# An antibody Fv against a mycobacterial DUF4192 protein

The starting design was an antibody Fv lying across a largely helical patch of a DUF4192 family protein from Mycobacteriaceae. Nothing was measured: all structures and effects described here came from a prediction model.

Target sequence: MRSAELAVALGHQAADREIAHRADSVGCSRQDVENALAAAARVADGQSLSDTELARLGCALGDARVRDMLYALAVGENAGAAESLWALLARVLPEPWRVEALVLLAFSAYARGDGPLAGVSLQAALCCEPGHRMAGMLDTALQSGLRPEHIRDIAVTGYQRAEQLGIRLPPRRAFGQRAG

Starting design: VH: QVQLQQSDAELVKPGASVKISCKASGYTFTNSYIHWAKQKPEQGLEWIGYINPKDGKTKYNEKFKGKATLTADKSSSTAYMQLNSLTSEDSAVYFCKRWPSGHWGQGTTLTVSS VL: DIQMTQSPASLSVSVGETVTITCRASENIDDALAWYQQKQGKSPQLLVYAATLLVDGVPSRFSGSGSGTQYSLKINSLQSEDFGSYYCQHEDATQLTFGGGTRLEIK

Here is the predicted structure of the unmutated complex.
């Protein structure tokens, strides 16, 4: 039901996005990040998202520049809301779009030290796309015992990208011995 | 704990064929690619190709097309590399490697001798 | 196809010295670079992935750096167990490209 209908919406959104990006690539990236932040807040408040909104978010996840900034949300003040959005998108988006949501979820879970959720999310992503580069890096990190702080360091680079584009992300939060 | 266990060393005659196995454990076999590499004594590593065990798709280094054939058996979690028309230039250690991550098999020494 | 040029091909050094091995890619590889150590008769062992991330248990005297087309592995205060061969490798899911290797020997 929703998967097939959403796949149609994703196709329409991809076409619209191509046109908009030709006119103003930076403005589209800013809008994508702002849309994700707003959607995360709405989901955290228990609101649902329309198929059009889900499709717009799904297409935005395919943009590497946008993704860099979305990974950064794992170390910001709204990390929990962002993670809930990734979990929602991972449930509702069809393949191949859901792979990016699964990787964002895994990244966010890893950054806060939840190895089991990171592992399950990565298994699902790699099942669909064994060649996914970020999923591959995160899988190597899990198998190699990489401490979460190094994942958080990677997330920080997204703040530099946001600054270069004039995009404001939620303030970074402090990570202590006990996460709050 | 990802492990790749390769078959034992082989001593074969020129013109023969050999099939080297790589048994995977510690992960979902169909979620990763298996790559193969060749290393002659005191020399560097040379990529042969990979297989996606999920659907059997392969890609080969041009140097090894016709020489190597990669297959996988999902039910046994085992990848195979067959080497045909062996010559002394095929004498080397052959490794399987999981992608993603840096896990390698222990290597299989192939000696082609008349 | 991406080519990986590794230097030096060999290096004769003493315990306690600092060593830098370099790897140049023919095009931008976006930090998709691994470093391996290989002891004679053994399989390669991953030291560094994603250009800078150390495998758990690898001594902190090892570090990876670089970006774009230029990458380095640095070994501070060499220990006797560090002698052997080192390889950089461009990690792409559909093709592995290795540097020519660096043989690190006792002076």
């Amino acid at each position: 039901m929703r998967s097939a209908e959403l796949a149609v919406a994703l196709g329409h959104q991809a076409a619209d996005r191509e046109i908009a990006h030709r006119a103003d690539s930076v403005g589209c990236s800013r809008q994508d990040v702002e849309n994700a932040l707003a959607a995360a807040a709405r989901v955290a408040d228990g609101q649902s998202l329309s198929d059009t909104e889900l499709a717009r978010l799904g297409c935005a996840l395919g943009d590497a520049r946008v993704r860099d900034m979305l990974y950064a949300l794992a170390v910001g003040e709204n990390a929990g809301a962002a993670e809930s959005l990734w979990a929602l998108l991972a449930r509702v988006l069809p393949e191949p779009w859901r792979v990016e949501a699964l990787v964002l979820l895994a990244f966010s879970a890893y950054a806060r030290g939840d190895g089991p959720l990171a592992g399950v999310s990565l298994q699902a992503a790699l099942c669909c796309e064994p060649g996914h580069r970020m999923a591959g890096m995160l899988d190597t990190a899990l198998q190699s015992g990489l401490r979460p702080e190094h994942i958080r360091d990677i997330a920080v680079t997204g703040y530099q990208r946001a600054e270069q584009l004039g995009i404001r992300l939620p303030p970074r939060r402090a990570f202590g011995q006990r996460a709050g | 704990q990802v492990q790749l266990q390769q078959s034992d060393a082989e001593l074969v005659k020129p013109g023969a064929s050999v099939k080297i196995s790589c048994k995977a454990s510690g992960y979902t076999f169909t979620n990763s690619y298996i790559h193969w590499a060749k290393q002659k004594p005191e020399q560097g590593l040379e990529w042969i190709g990979y297989i996606n065990p999920k659907d059997g798709k392969t890609k080969y280094n041009e140097k090894f097309k016709g020489k190597a054939t990669l297959t996988a058996d999902k039910s046994s979690s085992t990848a195979y590399m067959q080497l045909n028309s062996l010559t002394s230039e095929d004498s080397a250690v052959y490794f399987c490697k999981r992608w993603p991550s840096g896990h390698w098999g222990q290597g299989t020494t192939l000696t082609v001798s008349s | 196809d991406i080519q990986m040029t590794q230097s030096p091909a060999s290096l004769s050094v003493s315990v306690g010295e600092t060593v830098t091995i370099t790897c140049r890619a023919s095009e931008n590889i976006d930090d998709a670079l691994a470093w391996y150590q290989q002891k004679q008769g053994k399989s390669p062992q991953l030291l560094v992935y994603a250009a800078t991330l150390l495998v758990d248990g690898v001594p902190s005297r090892f570090s990876g750096s670089g970006s774009g087309t230029q990458y380095s592995l640095k070994i501070n205060s060499l220990q006797s167990e560090d002698f052997g061969s080192y390889y950089c490798q461009h990690e792409d899911a559909t093709q592995l490209t290795f540097g020519g290797g660096t043989r690190l020997e006792i002076k």

Numbering is sequential along each chain rather than following an antibody scheme. Heavy-chain N31, Y33, K54 and W99 met the target between Q123 and G131. In CDR-H3, heavy-chain R98 formed a salt bridge with target D139, while P100 and S101 lay along the same helix. Light-chain D30 paired with target R133, and light-chain Y49, L53 and D56 covered the target from T140 to L146.

Each step made substitutions in the template, the best design up to that point, and was compared with it.

## Around CDR-L2 and the heavy-chain loops

By the model's reckoning, the light-chain L54F variant was a stronger binder than the template. This CDR-L2 leucine had made no steady target contact, and the phenylalanine only grazed target L146, although light-chain Y49 gained packing against target M137. Such small changes did not clearly explain the gain. F54 was carried forward.

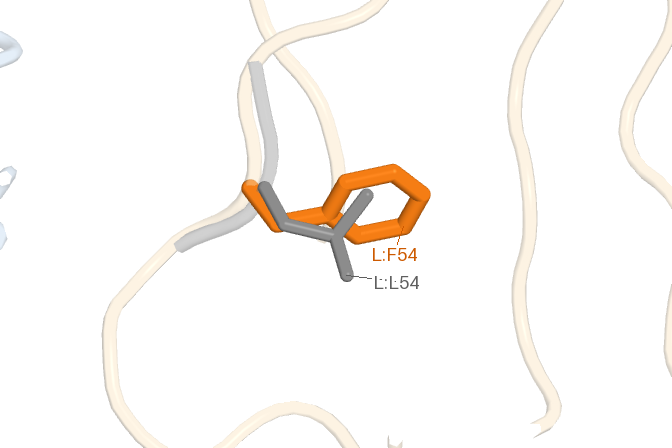
Light-chain L54F, with the old side chain gray and the new one orange; target residues, blue in these close-ups, are too distant to be drawn here. Dashes in these pictures mark polar contacts in a single prediction; the text follows the consensus of the predictions, so the two can differ.

Under heavy-chain Y33Q and P100F together, predicted affinity fell sharply. In CDR-H1, glutamine barely reached target P130 and G131, where tyrosine had packed. In CDR-H3, proline had rested on target G136 and D139, whereas phenylalanine met R133, G136 and M137. The pose shifted, removing the backbone hydrogen bonds from heavy-chain S101 to target T140 and from light-chain D30 to target R133. Neither substitution was kept.

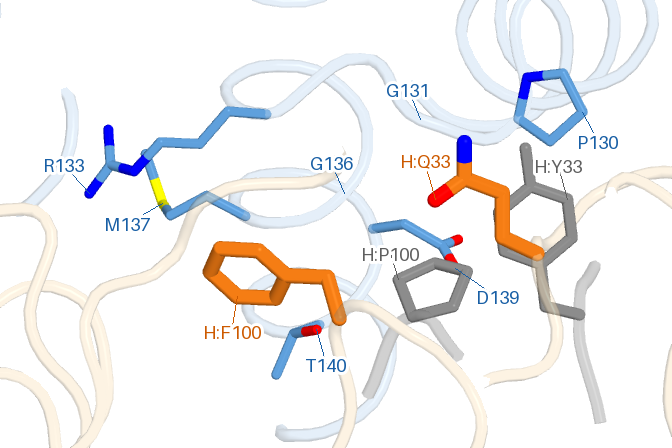
Heavy-chain Y33Q and P100F with target P130, G131, R133, G136, M137 and D139.

Once light-chain Y49F was in the sequence, modelled affinity was higher. This framework tyrosine had packed against target M137, T140 and A141 and hydrogen-bonded to S144. Phenylalanine gave up that bond, kept the packing and also reached target L146. The mostly nonpolar patch may have preferred a ring without a hydroxyl, which is costly to remove from water. F49 joined the template.

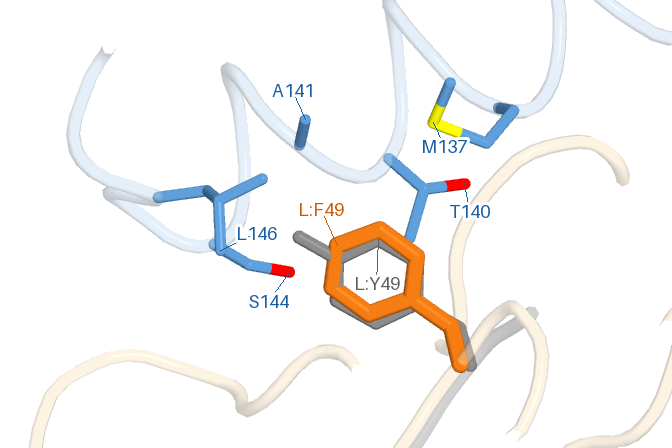
Light-chain Y49F with target M137, T140, A141, S144 and L146.

The next step combined light-chain F49Y and V55Q, and predicted binding was judged far worse. F49 had covered the nonpolar patch and V55, in CDR-L2, had rested against target S144. Both replacements added polarity, but the model could not place the variant confidently, so its contacts and the cause remained uncertain. The template stood.

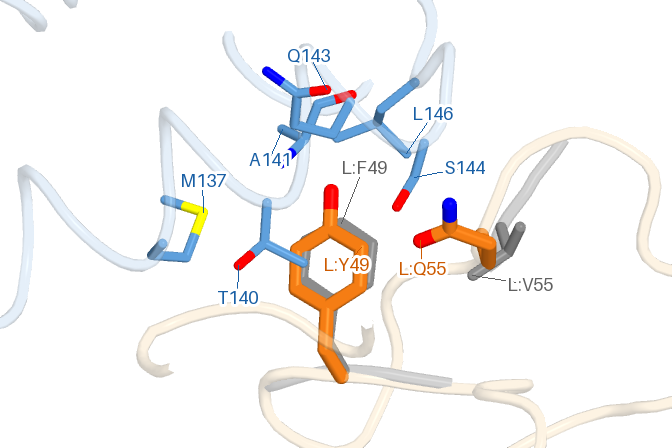
Light-chain F49Y and V55Q, laid onto the earlier design's pose, near target M137, T140, A141, S144 and L146.

The thing to know about heavy-chain Y33Q alone was that it weakened the computed interaction. Tyrosine had covered target P130 and G131, but glutamine only brushed P130, and heavy-chain N31 lost its packing on target L126. A flat ring probably suited the exposed proline and glycine better than a flexible amide did. Y33 stayed.

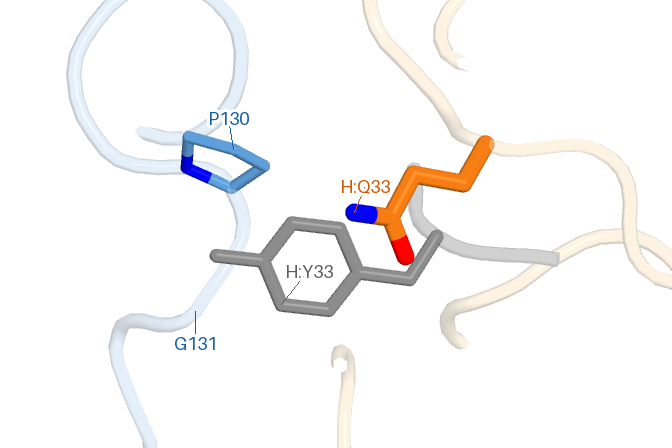
Heavy-chain Y33Q with target P130 and G131.

## CDR-H2 and the light-chain contacts near target S144

With heavy-chain K54R and light-chain D56P, the model rated the variant a stronger binder. In CDR-H2, arginine kept lysine's hydrogen bond to the backbone of target C127 and added packing there. In CDR-L2, aspartate had touched target G145 and shared a backbone hydrogen bond with S144. Proline, lacking an amide hydrogen, instead packed along target S144, G145 and L146, while light-chain F49 lost contact with L146. Either substitution could have supplied the gain, and both entered the template.

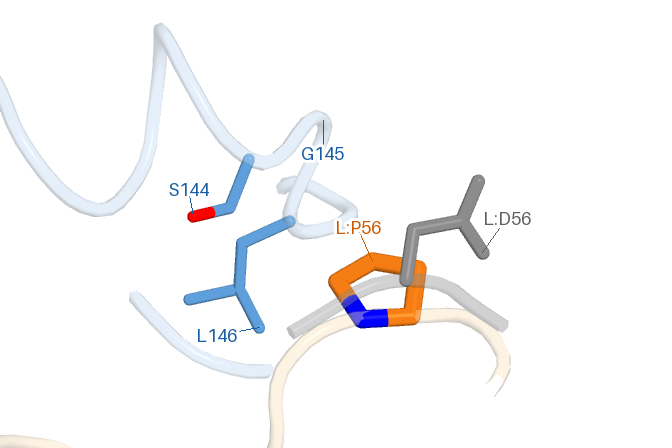
Light-chain D56P with target S144, G145 and L146.

Under light-chain F49Y and P56R, expected affinity dropped steeply. Tyrosine kept target T140 and A141 but exchanged M137 for S144. Arginine restored the backbone hydrogen bond to target S144 and lost proline's packing. Reduced nonpolar contact was a plausible cause, though the two effects could not be separated. Both were discarded.

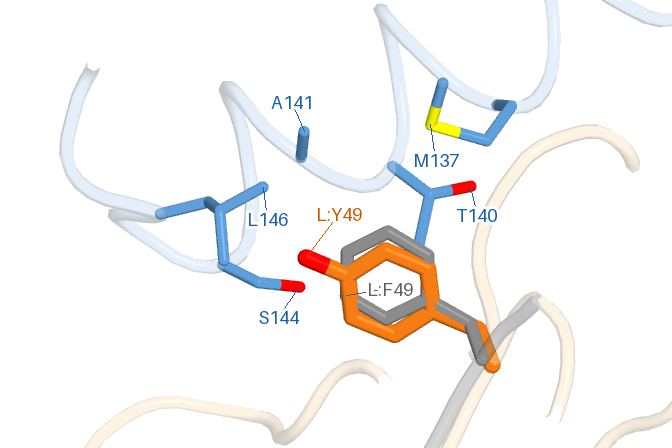
Light-chain F49Y with target M137, T140, A141, S144 and L146.

## CDR-H3 and the surrounding loops

Once heavy-chain S101T and light-chain F54V were in place, predicted affinity was essentially unchanged. Threonine lost serine's packing on target T140 but kept the backbone hydrogen bond, and valine grazed target L146 just as phenylalanine had. An aromatic ring therefore seemed dispensable at light-chain 54, at least in this pairing. The template kept S101 and F54.

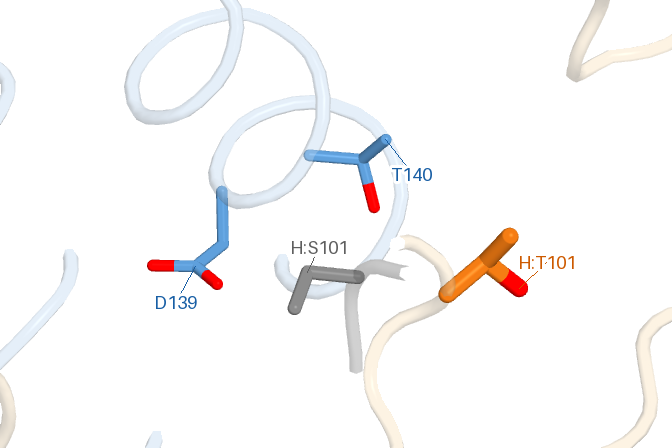
Heavy-chain S101T with target D139 and T140.

Heavy-chain Y33N was compared with the template, and its computed binding came out worse. Asparagine barely met target P130 and missed G131, while heavy-chain R54 lost its hydrogen bond to target C127. This shorter amide apparently could not replace the ring's surface either, and it was dropped.

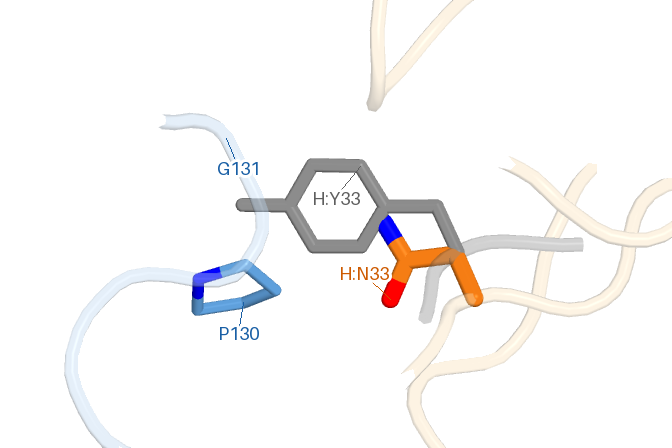
Heavy-chain Y33N with target P130 and G131.

Heavy-chain S101G with light-chain A32V left the modelled interaction about as it was. Glycine lost the packing on target T140 but preserved the backbone hydrogen bond, which needs no side chain. In CDR-L1, valine packed against target R133, which alanine had only skimmed. Light-chain D30 lost its salt bridge, and heavy-chain H103 settled against target Q143. Gains and losses may have cancelled; neither substitution was adopted.

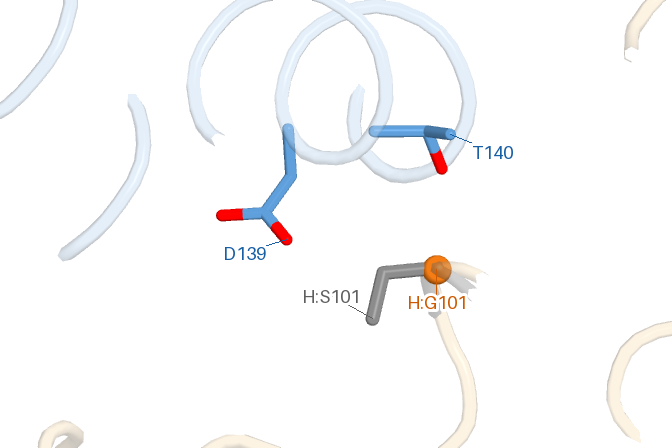
Heavy-chain S101G with target D139 and T140.

By the model's estimate, light-chain D30T gave about as good a binder as the template. Threonine kept this CDR-L1 position's backbone hydrogen bond to target R133 and replaced the salt bridge with another hydrogen bond. A neutral polar partner thus appeared sufficient, though D30 remained in the template.

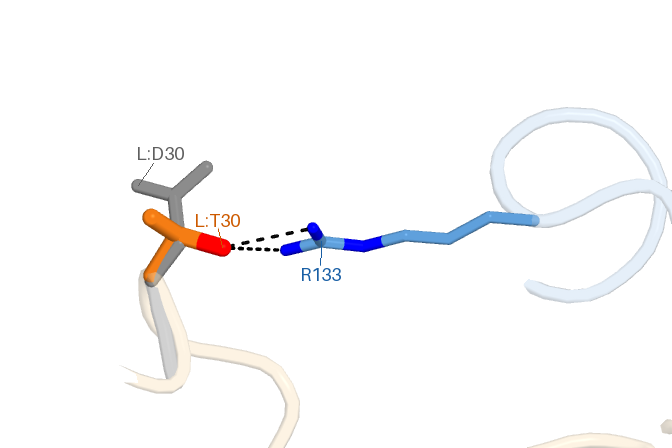
Light-chain D30T with target R133.

Under heavy-chain H103N, predicted affinity held steady. The CDR-H3 histidine had hardly touched target Q143, and asparagine made no lasting contact. Elsewhere, heavy-chain N31 gained a hydrogen bond to target Q123. Position 103 looked peripheral, and the substitution was not kept.

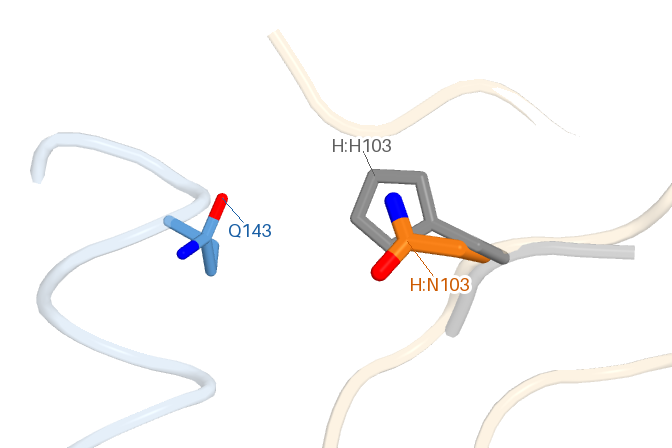
Heavy-chain H103N with target Q143.

## The light-chain framework and CDR-L1

Once light-chain D30H and F49W were introduced, computed affinity was lower. Histidine kept the backbone hydrogen bond to target R133 but lost the salt bridge. Tryptophan retained phenylalanine's packing, reached target S144 and L146, and hydrogen-bonded to the M137 backbone. These extra contacts did not account for the decline, and neither substitution could be singled out. Both were set aside.

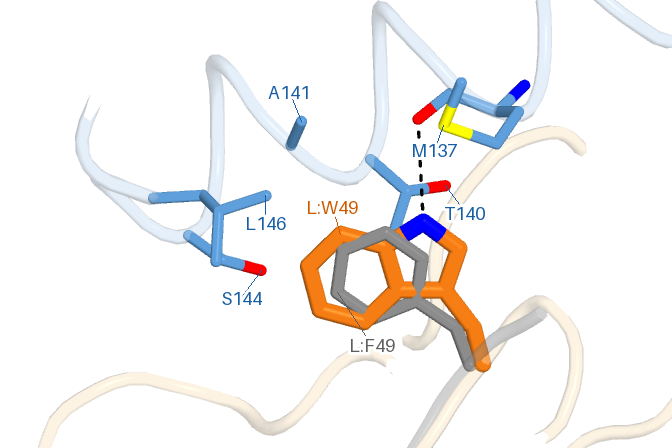
Light-chain F49W with target M137, T140, A141, S144 and L146.

Light-chain F49L was tested alone, and its predicted binding was judged worse. Leucine still met target M137, T140 and A141 and added L146, while light-chain L53 gained target I154. No lost contact explained the result; perhaps a flat ring fitted the helix more closely than a branched chain. F49 was retained.

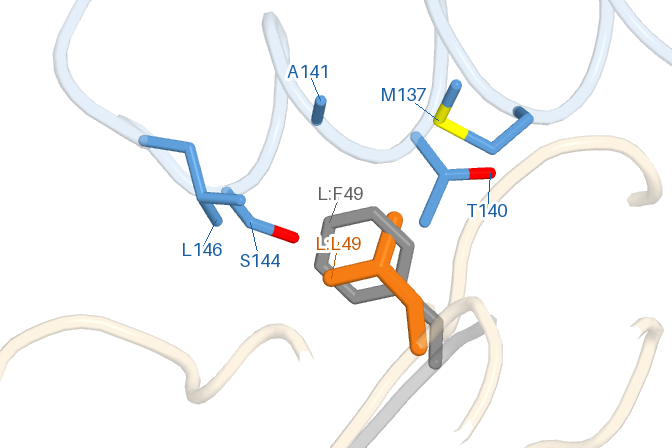
Light-chain F49L with target M137, T140, A141, S144 and L146.

## The loops facing target P130 to T140

Heavy-chain Y33R weakened the modelled interaction. Despite its length, arginine only grazed target P130 and left G131, and heavy-chain N31 again lost target L126. As with both amides, a flexible polar side chain seemed a poor stand-in for the ring, so tyrosine remained.

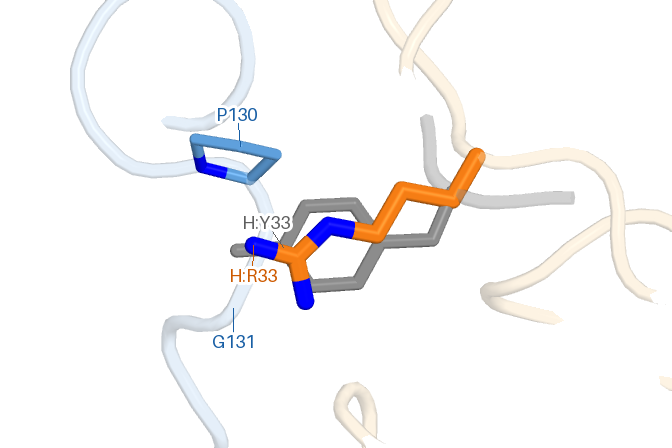
Heavy-chain Y33R with target P130 and G131.

The model reckoned the light-chain D31N variant about as good a binder as the template. Both aspartate and asparagine made only glancing contact with target R133, suggesting that this CDR-L1 charge contributed little. The template was unchanged.

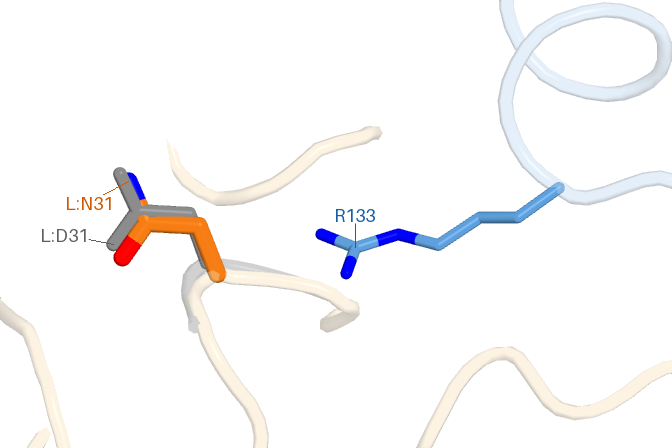
Light-chain D31N with target R133.

Under heavy-chain P100R, predicted affinity went down by a large margin. Arginine kept target G136, traded D139 for M137 and made a backbone hydrogen bond to T140, but brought its positive charge close to target R133. Heavy-chain S101 lost its hold on T140, and light-chain P56 lost target L146. Repulsion probably contributed, although the similar disruption in the variant containing P100F suggested that bulk, or losing proline's rigidity, also mattered. P100 stayed.

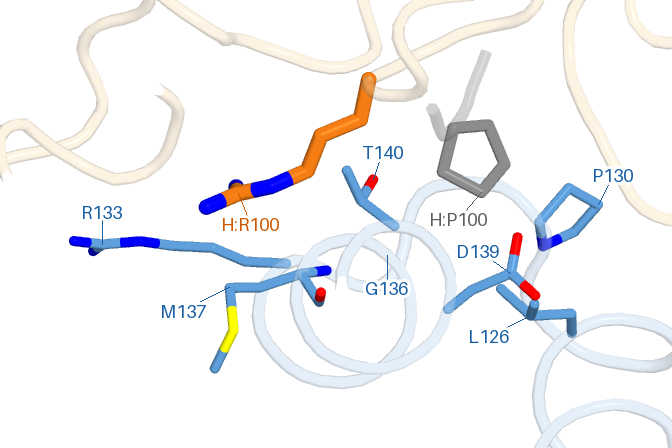
Heavy-chain P100R with target R133, G136, M137, D139 and T140.

## What this target wants

The best design carried heavy-chain K54R and light-chain Y49F, L54F and D56P. It was predicted to bind far better than the starting design, with a confidently modelled interface.

Final design: VH: QVQLQQSDAELVKPGASVKISCKASGYTFTNSYIHWAKQKPEQGLEWIGYINPRDGKTKYNEKFKGKATLTADKSSSTAYMQLNSLTSEDSAVYFCKRWPSGHWGQGTTLTVSS VL: DIQMTQSPASLSVSVGETVTITCRASENIDDALAWYQQKQGKSPQLLVFAATLFVPGVPSRFSGSGSGTQYSLKINSLQSEDFGSYYCQHEDATQLTFGGGTRLEIK

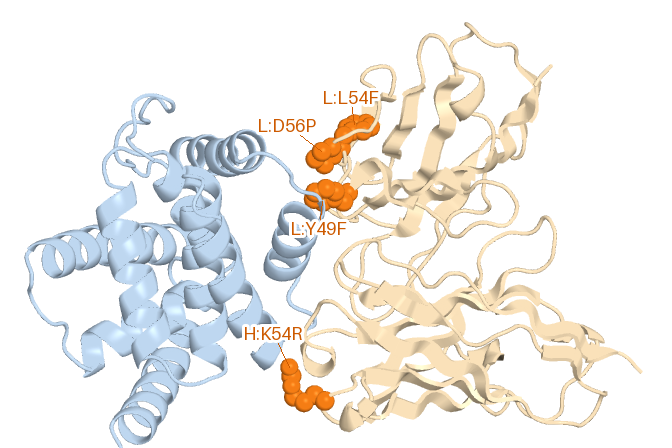
The final complex, with the target pale blue, the binder pale orange and side chains that differ from the start shown as orange spheres.

The predictions favored rings on the target's nonpolar surfaces: tyrosine at heavy-chain 33 over target P130 and G131, and phenylalanine at light-chain 49 over target M137, T140 and A141. They also favored compact proline at heavy-chain 100 and, as a pair, heavy-chain R54 at target C127 with light-chain P56 along target S144 to L146. Heavy-chain N31, R98 and W99 kept their contacts in the final design but were never varied.

Modelled binding tolerated threonine at light-chain 30, asparagine at light-chain 31 and heavy-chain 103 and, within paired substitutions, glycine or threonine at heavy-chain 101. The predictions argued against flexible polar residues at heavy-chain 33, bulk or positive charge at heavy-chain 100, and tyrosine or leucine at light-chain 49. Tryptophan at light-chain 49, glutamine at 55 and arginine at 56 were suspect too, though each was tried only alongside another substitution.